Binder variants against the sulfurtransferase SufU

A cysteine on a surface loop marks this site on the zinc-dependent sulfurtransferase SufU, with an arginine and a phenylalanine nearby. A 79-residue minibinder meets the site through its first two helices. All structures and outcomes here are computed, not measured.

Target: MSDLNQLYSEVIMEHYENSPHRRELKDATHKERGHNPLCGDDITIYLKMNGDIIEDASFTGHGCAISQASTSMMIDLIKGKDKKEALRLVQEFIDMIHKKDVNLDELGDAQVLHGVSDFPARVKCALLAWKTLQEIL

Starting binder: NEFEKMLERADKFHKQIAKFVEKGKLTEKDRKQAFKLEFKIDILLMKMQRNPENSDKIIKELEELFTELEKILSKYENQ

Predicted starting complex, target first:
Amino acid sequence: MSDLNQLYSEVIMEHYENSPHRRELKDATHKERGHNPLCGDDITIYLKMNGDIIEDASFTGHGCAISQASTSMMIDLIKGKDKKEALRLVQEFIDMIHKKDVNLDELGDAQVLHGVSDFPARVKCALLAWKTLQEIL
Amino acid sequence: NEFEKMLERADKFHKQIAKFVEKGKLTEKDRKQAFKLEFKIDILLMKMQRNPENSDKIIKELEELFTELEKILSKYENQ
């Protein structure tokens, strides 16, 4: 019998250890640092914007597994989207973490972070990248 | 209850890890290992919350992870 939490932990660990988005983006048009000293999270998000379209995105830095995986999942979700749709998806993720009803399917892999809402100390870890993206856009 | 006790212990480690990371005290190897152990603890706490009838085995695993994490962090406690 496979435990659903086991499947989610594997998705989180894959993003933490093997994100293809963990790289500097030399042609970035925008970058922003997200720093949460209460969790030891220090990330930088890079975007290559073409008008309102997010053509490419990446991140560097360090932090807990949840913040790193959340960043990777966010980038998977927003690449290719326009600014308005990306901000809509950011708000849906924030709403999910705050225990509001959302369309989980729209969040892709990031939906696996739903359970973080039960662990207040980890909420800021999960949200850091998404709040940082809001500051860029 | 046992879940709340384990959660409080995990929270103390979480704050300690963050403090040491922010001060630049941990080596890269120890930082990565501490964050990995913390994640394993988080997963076990999620399992314990959802399936309390299996908590004795989970508590034993948590105690082992807490011990490993303490071993790493104790190297940095004497400043």
């Amino acid at each position: 019998m496979s435990d659903l939490n086991q499947l989610y932990s594997e998705v989180i660990m894959e993003h933490y250890e093997n994100s293809p988005h963990r790289r500097e983006l030399k042609d970035a048009t925008h970058k922003e640092r997200g720093h949460n000293p209460l969790c030891g999270d220090d990330i930088t998000i890079y975007l290559k914007m073409n008008g309102d379209i997010i053509e490419d995105a990446s991140f560097t830095g360090h932090g807990c597994a949840i913040s790193q995986a959340s960043t990777s999942m966010m980038i998977d979700l927003i690449k290719g989207k326009d600014k308005k749709e990306a901000l809509r998806l950011v708000q849906e993720f924030i709403d999910m973490i705050h225990k509001k009803d959302v369309n989980l399917d729209e969040l892709g892999d990031a939906q696996v972070l739903h359970g973080v809402s039960d662990f207040p100390a980890r909420v800021k870890c999960a949200l850091l990248a998404w709040k940082t993206l809001q500051e860029i856009l | 209850n046992e879940f709340e006790k384990m959660l409080e212990r995990a929270d103390k480690f979480h704050k300690q890890i963050a403090k040491f990371v922010e001060k630049g005290k941990l080596t890269e190897k120890d930082r990565k290992q501490a964050f990995k152990l913390e994640f394993k603890i988080d997963i076990l706490l999620m399992k314990m919350q959802r399936n309390p009838e299996n908590s004795d085995k989970i508590i034993k695993e948590l105690e082992e992870l807490f011990t490993e994490l303490e071993k790493i962090l104790s190297k940095y406690e004497n400043q």

Swaps are always in the binder, and each variant is compared with the current lead, initially the starting binder.

1. E to M at position 22 and R to N at position 31. E22, in helix 1, hydrogen-bonds to target H35 and touches P37; R31, in helix 2, rests against target H62. Per the model, the pair probably lowers affinity sharply. Neither replacement keeps a steady contact, so two footholds seem to go at once.

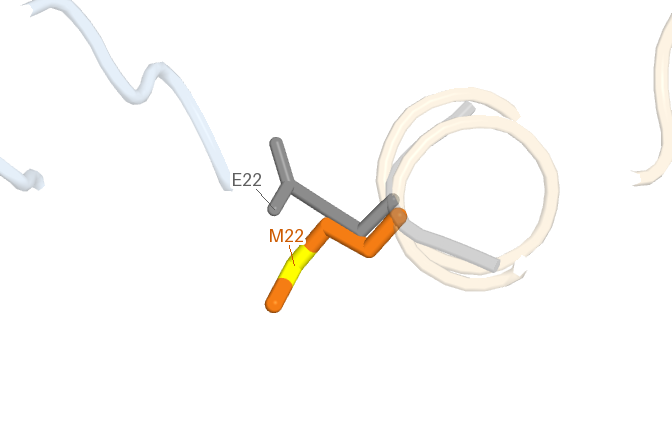
E to M at position 22, with the old binder overlaid on the new pose, the old side chain gray and the new orange; target residues, blue elsewhere, are too distant to draw. Throughout, dashed lines are the polar contacts of just the one model drawn; some don't hold up in repeat predictions, and the text doesn't count them.

2. D to E at position 11 and E to D at position 22. D11 grazes target A121, while E22 bonds to target H35. According to the prediction, the binder becomes worse at holding the target. E11 stays peripheral, and D22 appears too short to keep the hydrogen bond.

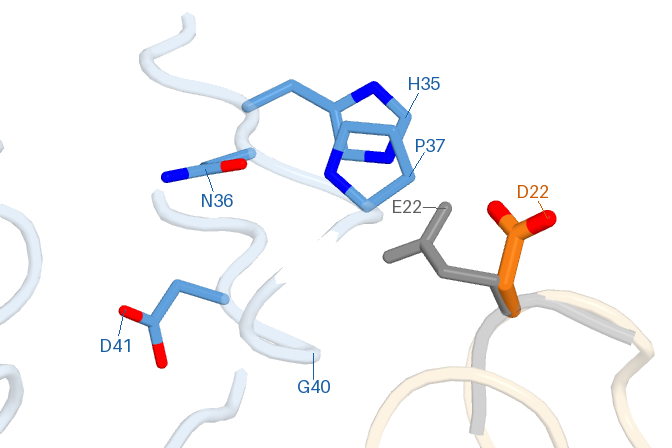
E to D at position 22, near target H35 and P37.

3. L to Q at position 7 and F to K at position 35. L7 leans on target F119; F35 covers target G63 and C64. Predicted outcome: a strongly destabilized complex. The pose shifts, with Q7 meeting target A121 and K35 reaching target Y16 and the G63 backbone. Polar side chains probably substitute poorly for the hydrophobic ones.

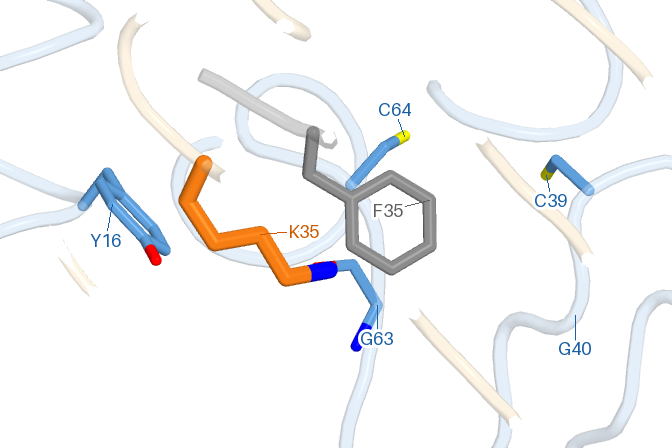
F to K at position 35, near target Y16, G63 and C64.

4. E to S at position 38, K to L at position 47 and R to Q at position 50. E38 forms a salt bridge with target R122; K47 grazes target N5, to which R50 hydrogen-bonds. For this binder, the swaps are predicted to hinder binding. In a different pose, S38, L47 and Q50 meet target Y16, L4 and F119, respectively. The rearrangement obscures each swap's share.

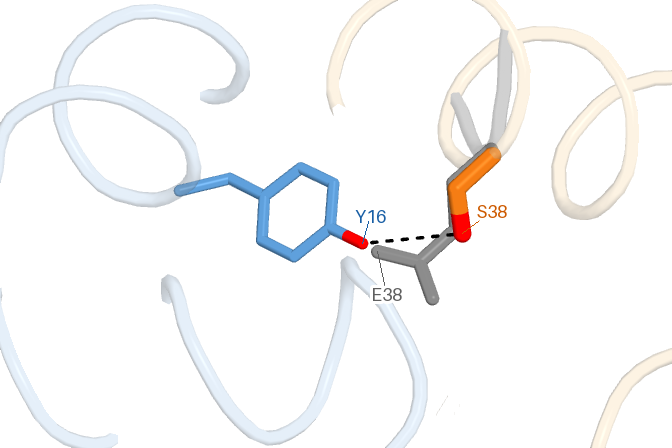
E to S at position 38, near target Y16, with the old binder overlaid on the new pose.

5. F to H at position 39 and R to A at position 50. F39 nestles among target S9, I12, M13 and A65; R50 bonds to target N5. The variant's modelled engagement likely fades. H39 loses target S9 and A50 has no steady partner. Histidine may be too polar for this largely hydrophobic patch.

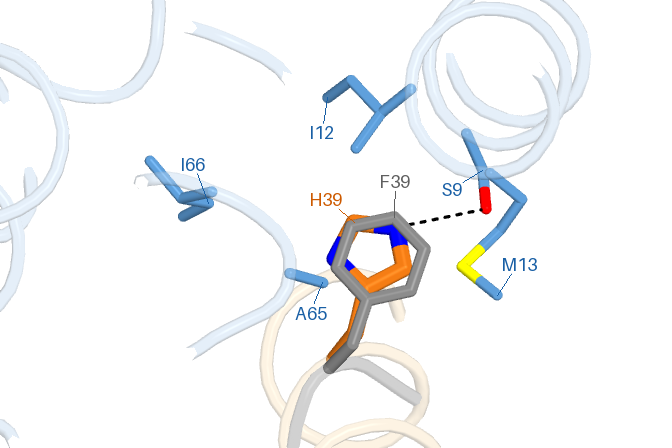
F to H at position 39, among target S9, I12, M13 and A65.

6. K to E at position 47 and E to Q at position 70. K47 skims target N5, and E70, in helix 3, has no lasting contact. Predicted binding improves, and both swaps enter the current lead. E47 lies against target M1 and S2 and hydrogen-bonds to S2 and N5. Since Q70 remains unengaged, this new grip on the target's N-terminus is the likelier cause.

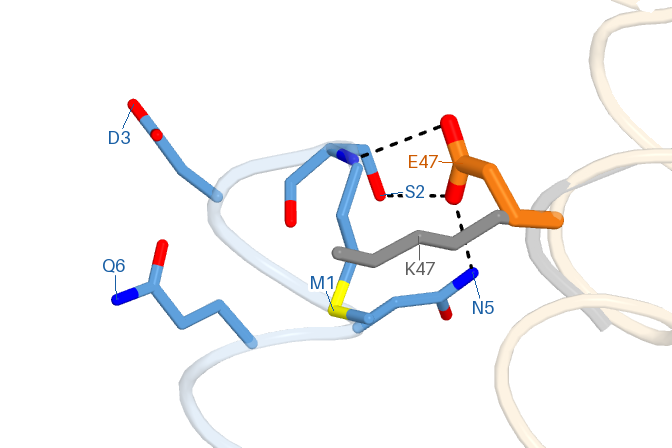
K to E at position 47, near target M1, S2 and N5.

7. A to G at position 18 and E to D at position 38. A18 touches target C39; E38 pairs with target R122. Per the model, the swaps probably boost affinity, and both are kept. G18 only skims the target's C39 loop, D38 retains the salt bridge, and binder D11 also pairs with target R122. Smaller side chains may let the helices settle more favorably.

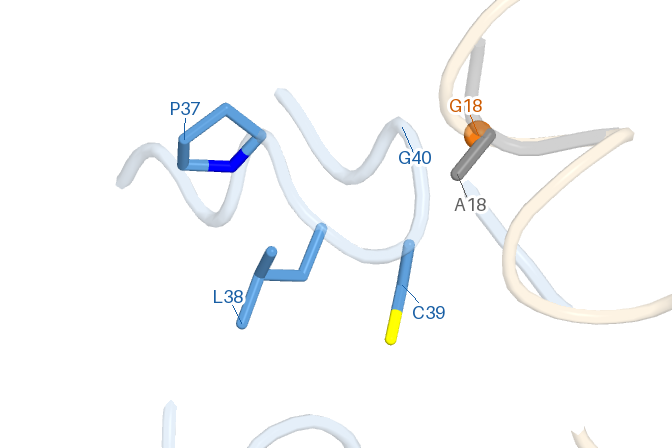
A to G at position 18, beside target P37, L38, C39 and G40.

8. E to T at position 22 and K to V at position 32. E22 contacts target H35, P37 and G40; K32 brushes target Y16. The prediction makes this binder worse at holding the target. V32 stays marginal, while T22 bonds to the backbone of target P37, apparently a poor trade for H35.

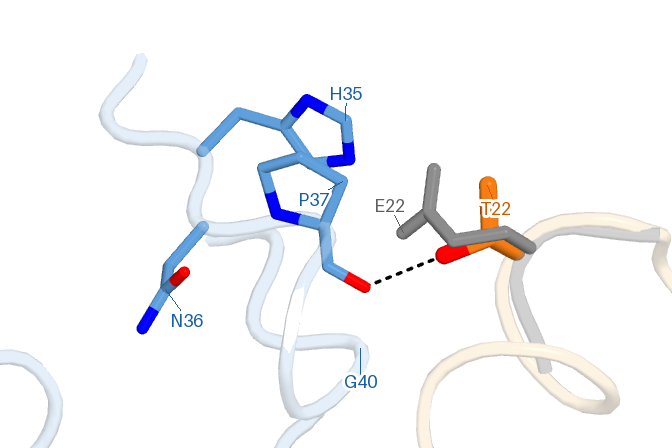
E to T at position 22, near target H35, P37 and G40.

9. V to L at position 21 and L to Q at position 45. V21 sits against target G40, and L45 against target F119. Computed outcome: a destabilized complex. Both replacements keep their partners, but binder E22 no longer presses against target H35. Crowding at position 21 or added polarity beside the target's phenylalanine could be responsible.

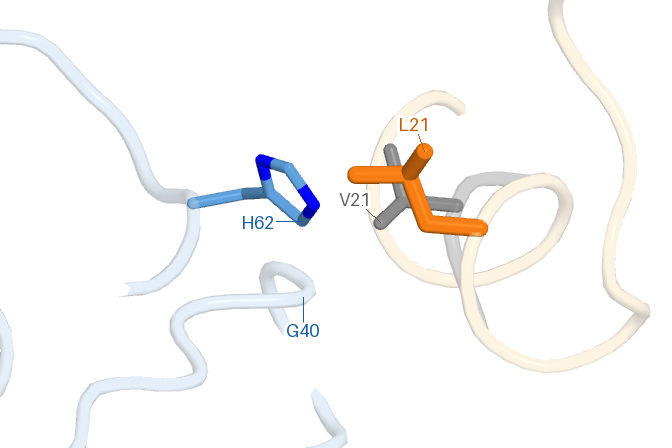
V to L at position 21, near target G40 and H62.

10. F to W at position 35 and F to L at position 39. F35 covers target G63 and C64; F39 occupies the patch around target I12. The pair is predicted to be roughly binding-neutral and is not kept. W35 adds target C39, while L39 retains target I12, M13 and A65. Preserved hydrophobic character may explain this, though opposing effects could cancel.

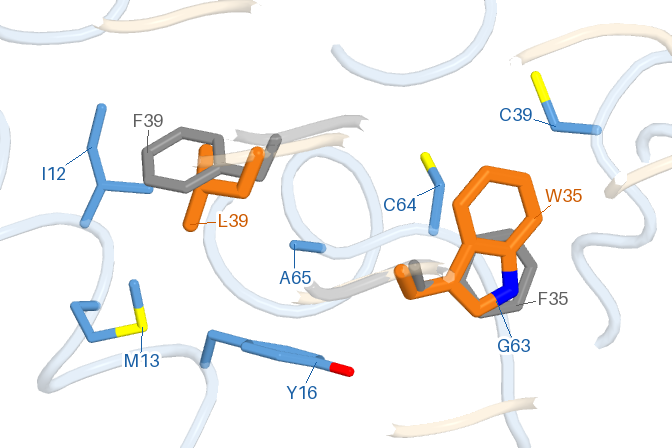
F to W at position 35 and F to L at position 39, near target I12, M13, C39 and C64.

11. F to Q at position 35 and L to Y at position 45. F35 lies over target G63 and C64, and L45 adjoins target F119. Predicted engagement likely weakens. Y45 still meets target F119, but Q35 offers only a hydrogen bond to the target's G63 backbone, probably too little to replace a ring.

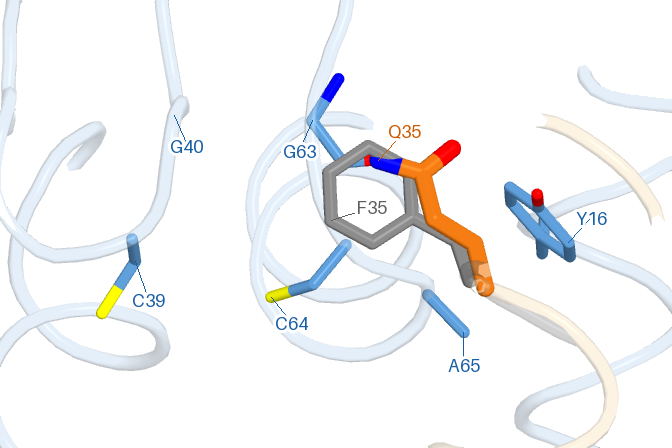
F to Q at position 35, near target G63 and C64.

12. F to Q at position 39 and R to K at position 50. F39 contacts target S9, I12, M13 and A65; R50 grazes target S2, L4 and N5. Modelled binding worsens greatly. K50 meets target N5, but Q39 loses target S9 and I12, and binder E47 loosens from the target's N-terminus. Polarity at position 39 again looks costly.

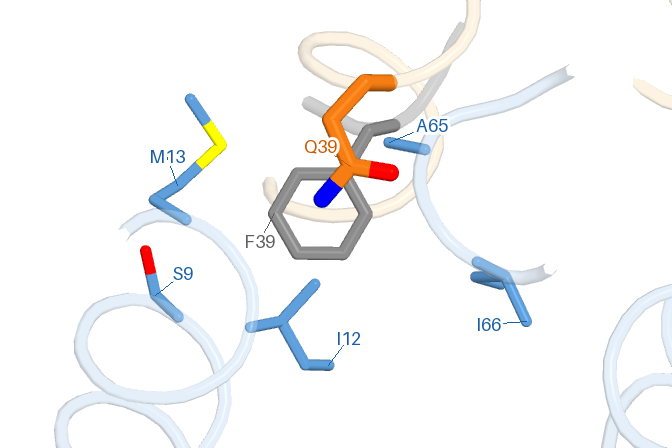
F to Q at position 39, among target I12, M13 and A65.

13. L to K at position 7, F to L at position 39 and E to K at position 47. The old residues contact the target's F119, I12 patch and N-terminus, respectively. Per the model, affinity probably falls. K7 keeps target F119 and bonds to the D118 backbone, L39 loses target S9, and K47 merely brushes target N5. Losing the hydrogen bonds of binder E47 plausibly contributes, mirroring variant 6.

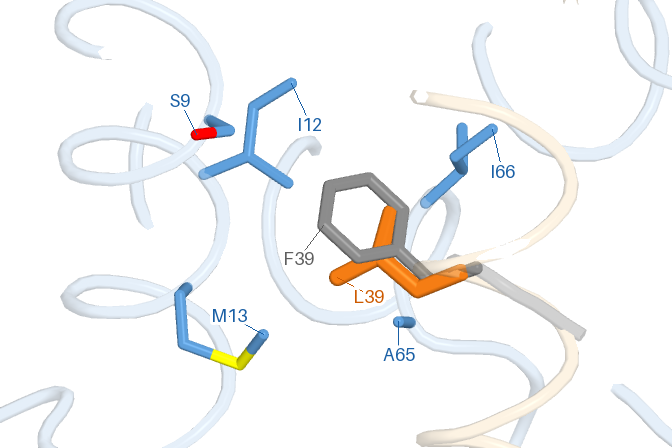
F to L at position 39, among target S9, I12, M13 and A65.

14. A to Q at position 10 and Q to N at position 49. A10 skims target R122; Q49 skims target D118 and F119. According to the prediction, the binder holds the target far less well. Both positions stay peripheral, so their contacts do not explain the drop, although binder D11 does lose its salt bridge to target R122.

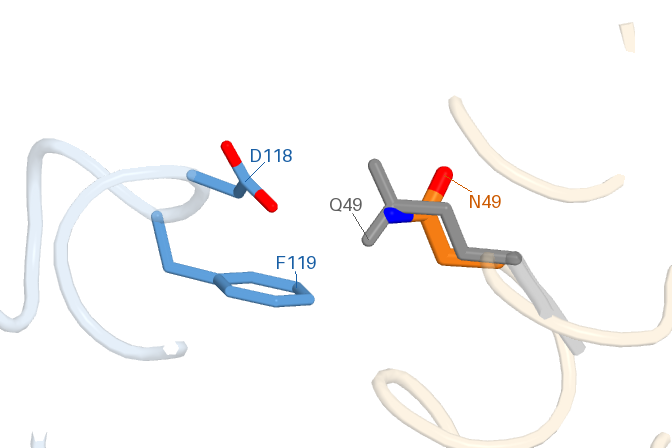
Q to N at position 49, near target D118 and F119.

15. N to S at position 1 and R to I at position 31. N1 has no steady partner, while R31 rests against target H62. Predicted outcome: a less stable complex. Neither replacement engages the target. As in variant 1, a shorter residue at position 31 seems unable to reach the histidine.

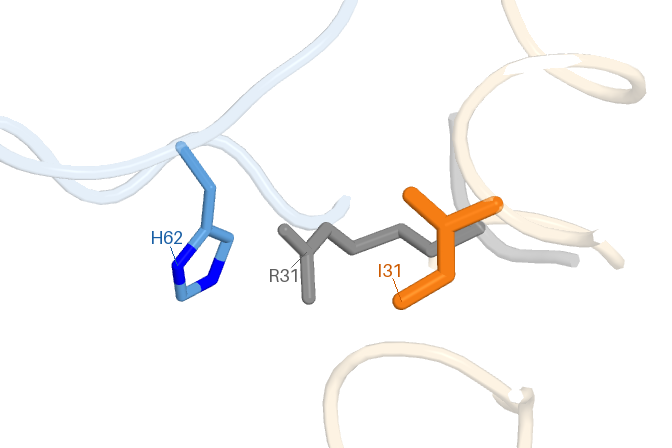
R to I at position 31, near target H62.

16. I to V at position 43 and M to L at position 46. I43 touches target M1 and S9; M46 touches target F119. The swaps are computed to be about neutral for binding and are not kept. Both retain their partners and add target Y8, perhaps offsetting the lost salt bridge between binder D38 and target R122.

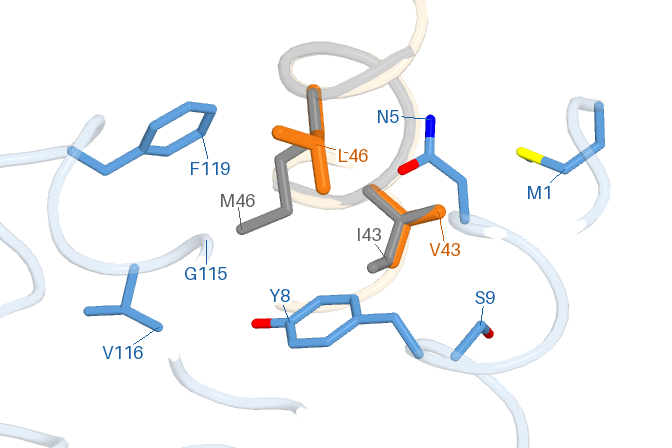
I to V at position 43 and M to L at position 46, near target Y8, S9 and F119.

17. H to S at position 14 and M to Y at position 46. H14 fits against target C39, C64 and R122; M46 adjoins target F119. Modelled engagement likely fades steeply. S14 only hydrogen-bonds to target R122, Y46 adds target N5, and binder E47 loses its bonds to target S2. Uncovering the cysteines and crowding the target's N-terminus may both contribute.

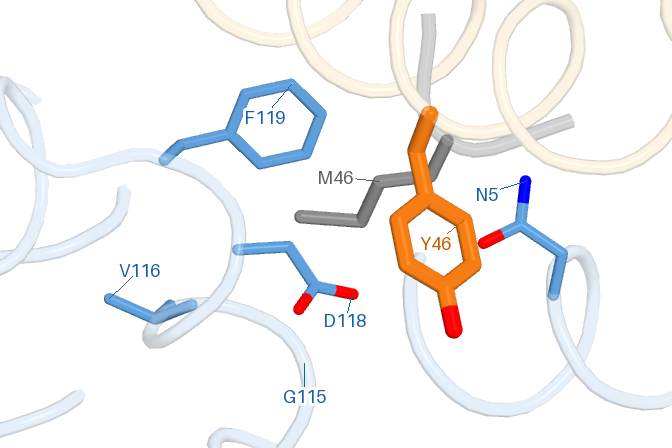
M to Y at position 46, near target N5 and F119.

18. K to Y at position 15 and I to M at position 43. K15 grazes target L38; I43 touches target M1 and S9. Predicted binding improves, making this the current lead. Y15 spreads over target L38, C39 and A121, while M43 keeps only target S9. The ring's added hydrophobic contact is the likelier source, though it is not tested alone.

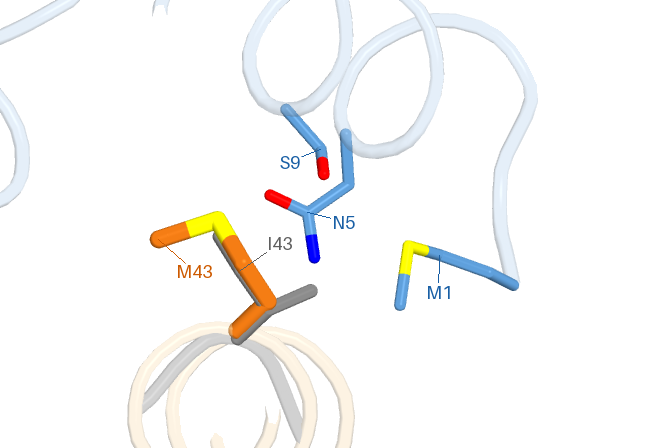
I to M at position 43, near target M1, N5 and S9.

19. Y to F at position 15, F to Y at position 35 and D to L at position 42. Y15 covers target L38, C39 and A121, F35 covers target G63 and C64, and D42 forms a salt bridge with target R122. Per the model, the swaps probably boost affinity, and all are kept. F15 retains its partners, while Y35 adds hydrogen bonds to the backbone of target C39 and G40. L42 trades the salt bridge for contact with target I66, F119 and R122. Both the new hydroxyl and the nonpolar filling may help.

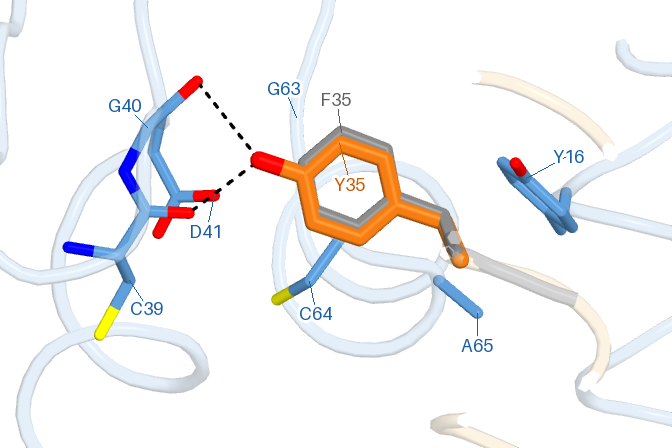
F to Y at position 35, near target C39, G40, G63 and C64.

Variant 19 is the best overall, with a confidently modelled interface and far better predicted binding than the start. It carries F15, G18, Y35, D38, L42, M43, E47 and Q70.

Final binder: NEFEKMLERADKFHFQIGKFVEKGKLTEKDRKQAYKLDFKILMLLMEMQRNPENSDKIIKELEELFTELQKILSKYENQ

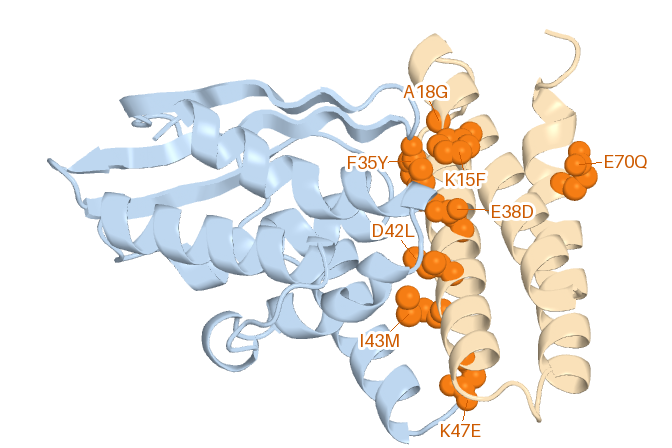
The final complex, with the target pale blue, the binder pale orange and side chains that differ from the start as orange spheres.

The predictions favor a binder that surrounds target C39 and C64 with rings: histidine at position 14, an aromatic at 15 and another at 35, where tyrosine can also bond to the backbone. They favor a hydrophobic residue at 39 for target I12, M13 and A65, and nonpolar side chains at 7, 42, 45 and 46 around target F119. Glycine at 18 does well together with aspartate at 38, which faces target R122.

At the edges, they favor long polar side chains: glutamate at 22 for target H35, arginine at 31 for target H62, and glutamate at 47 for target S2 and N5. Because swaps come in groups, these preferences are inferences. The predictions argue against shortening binder positions 14, 22 or 31, replacing the rings at 35 or 39 with flexible polar side chains, and putting lysine at 47.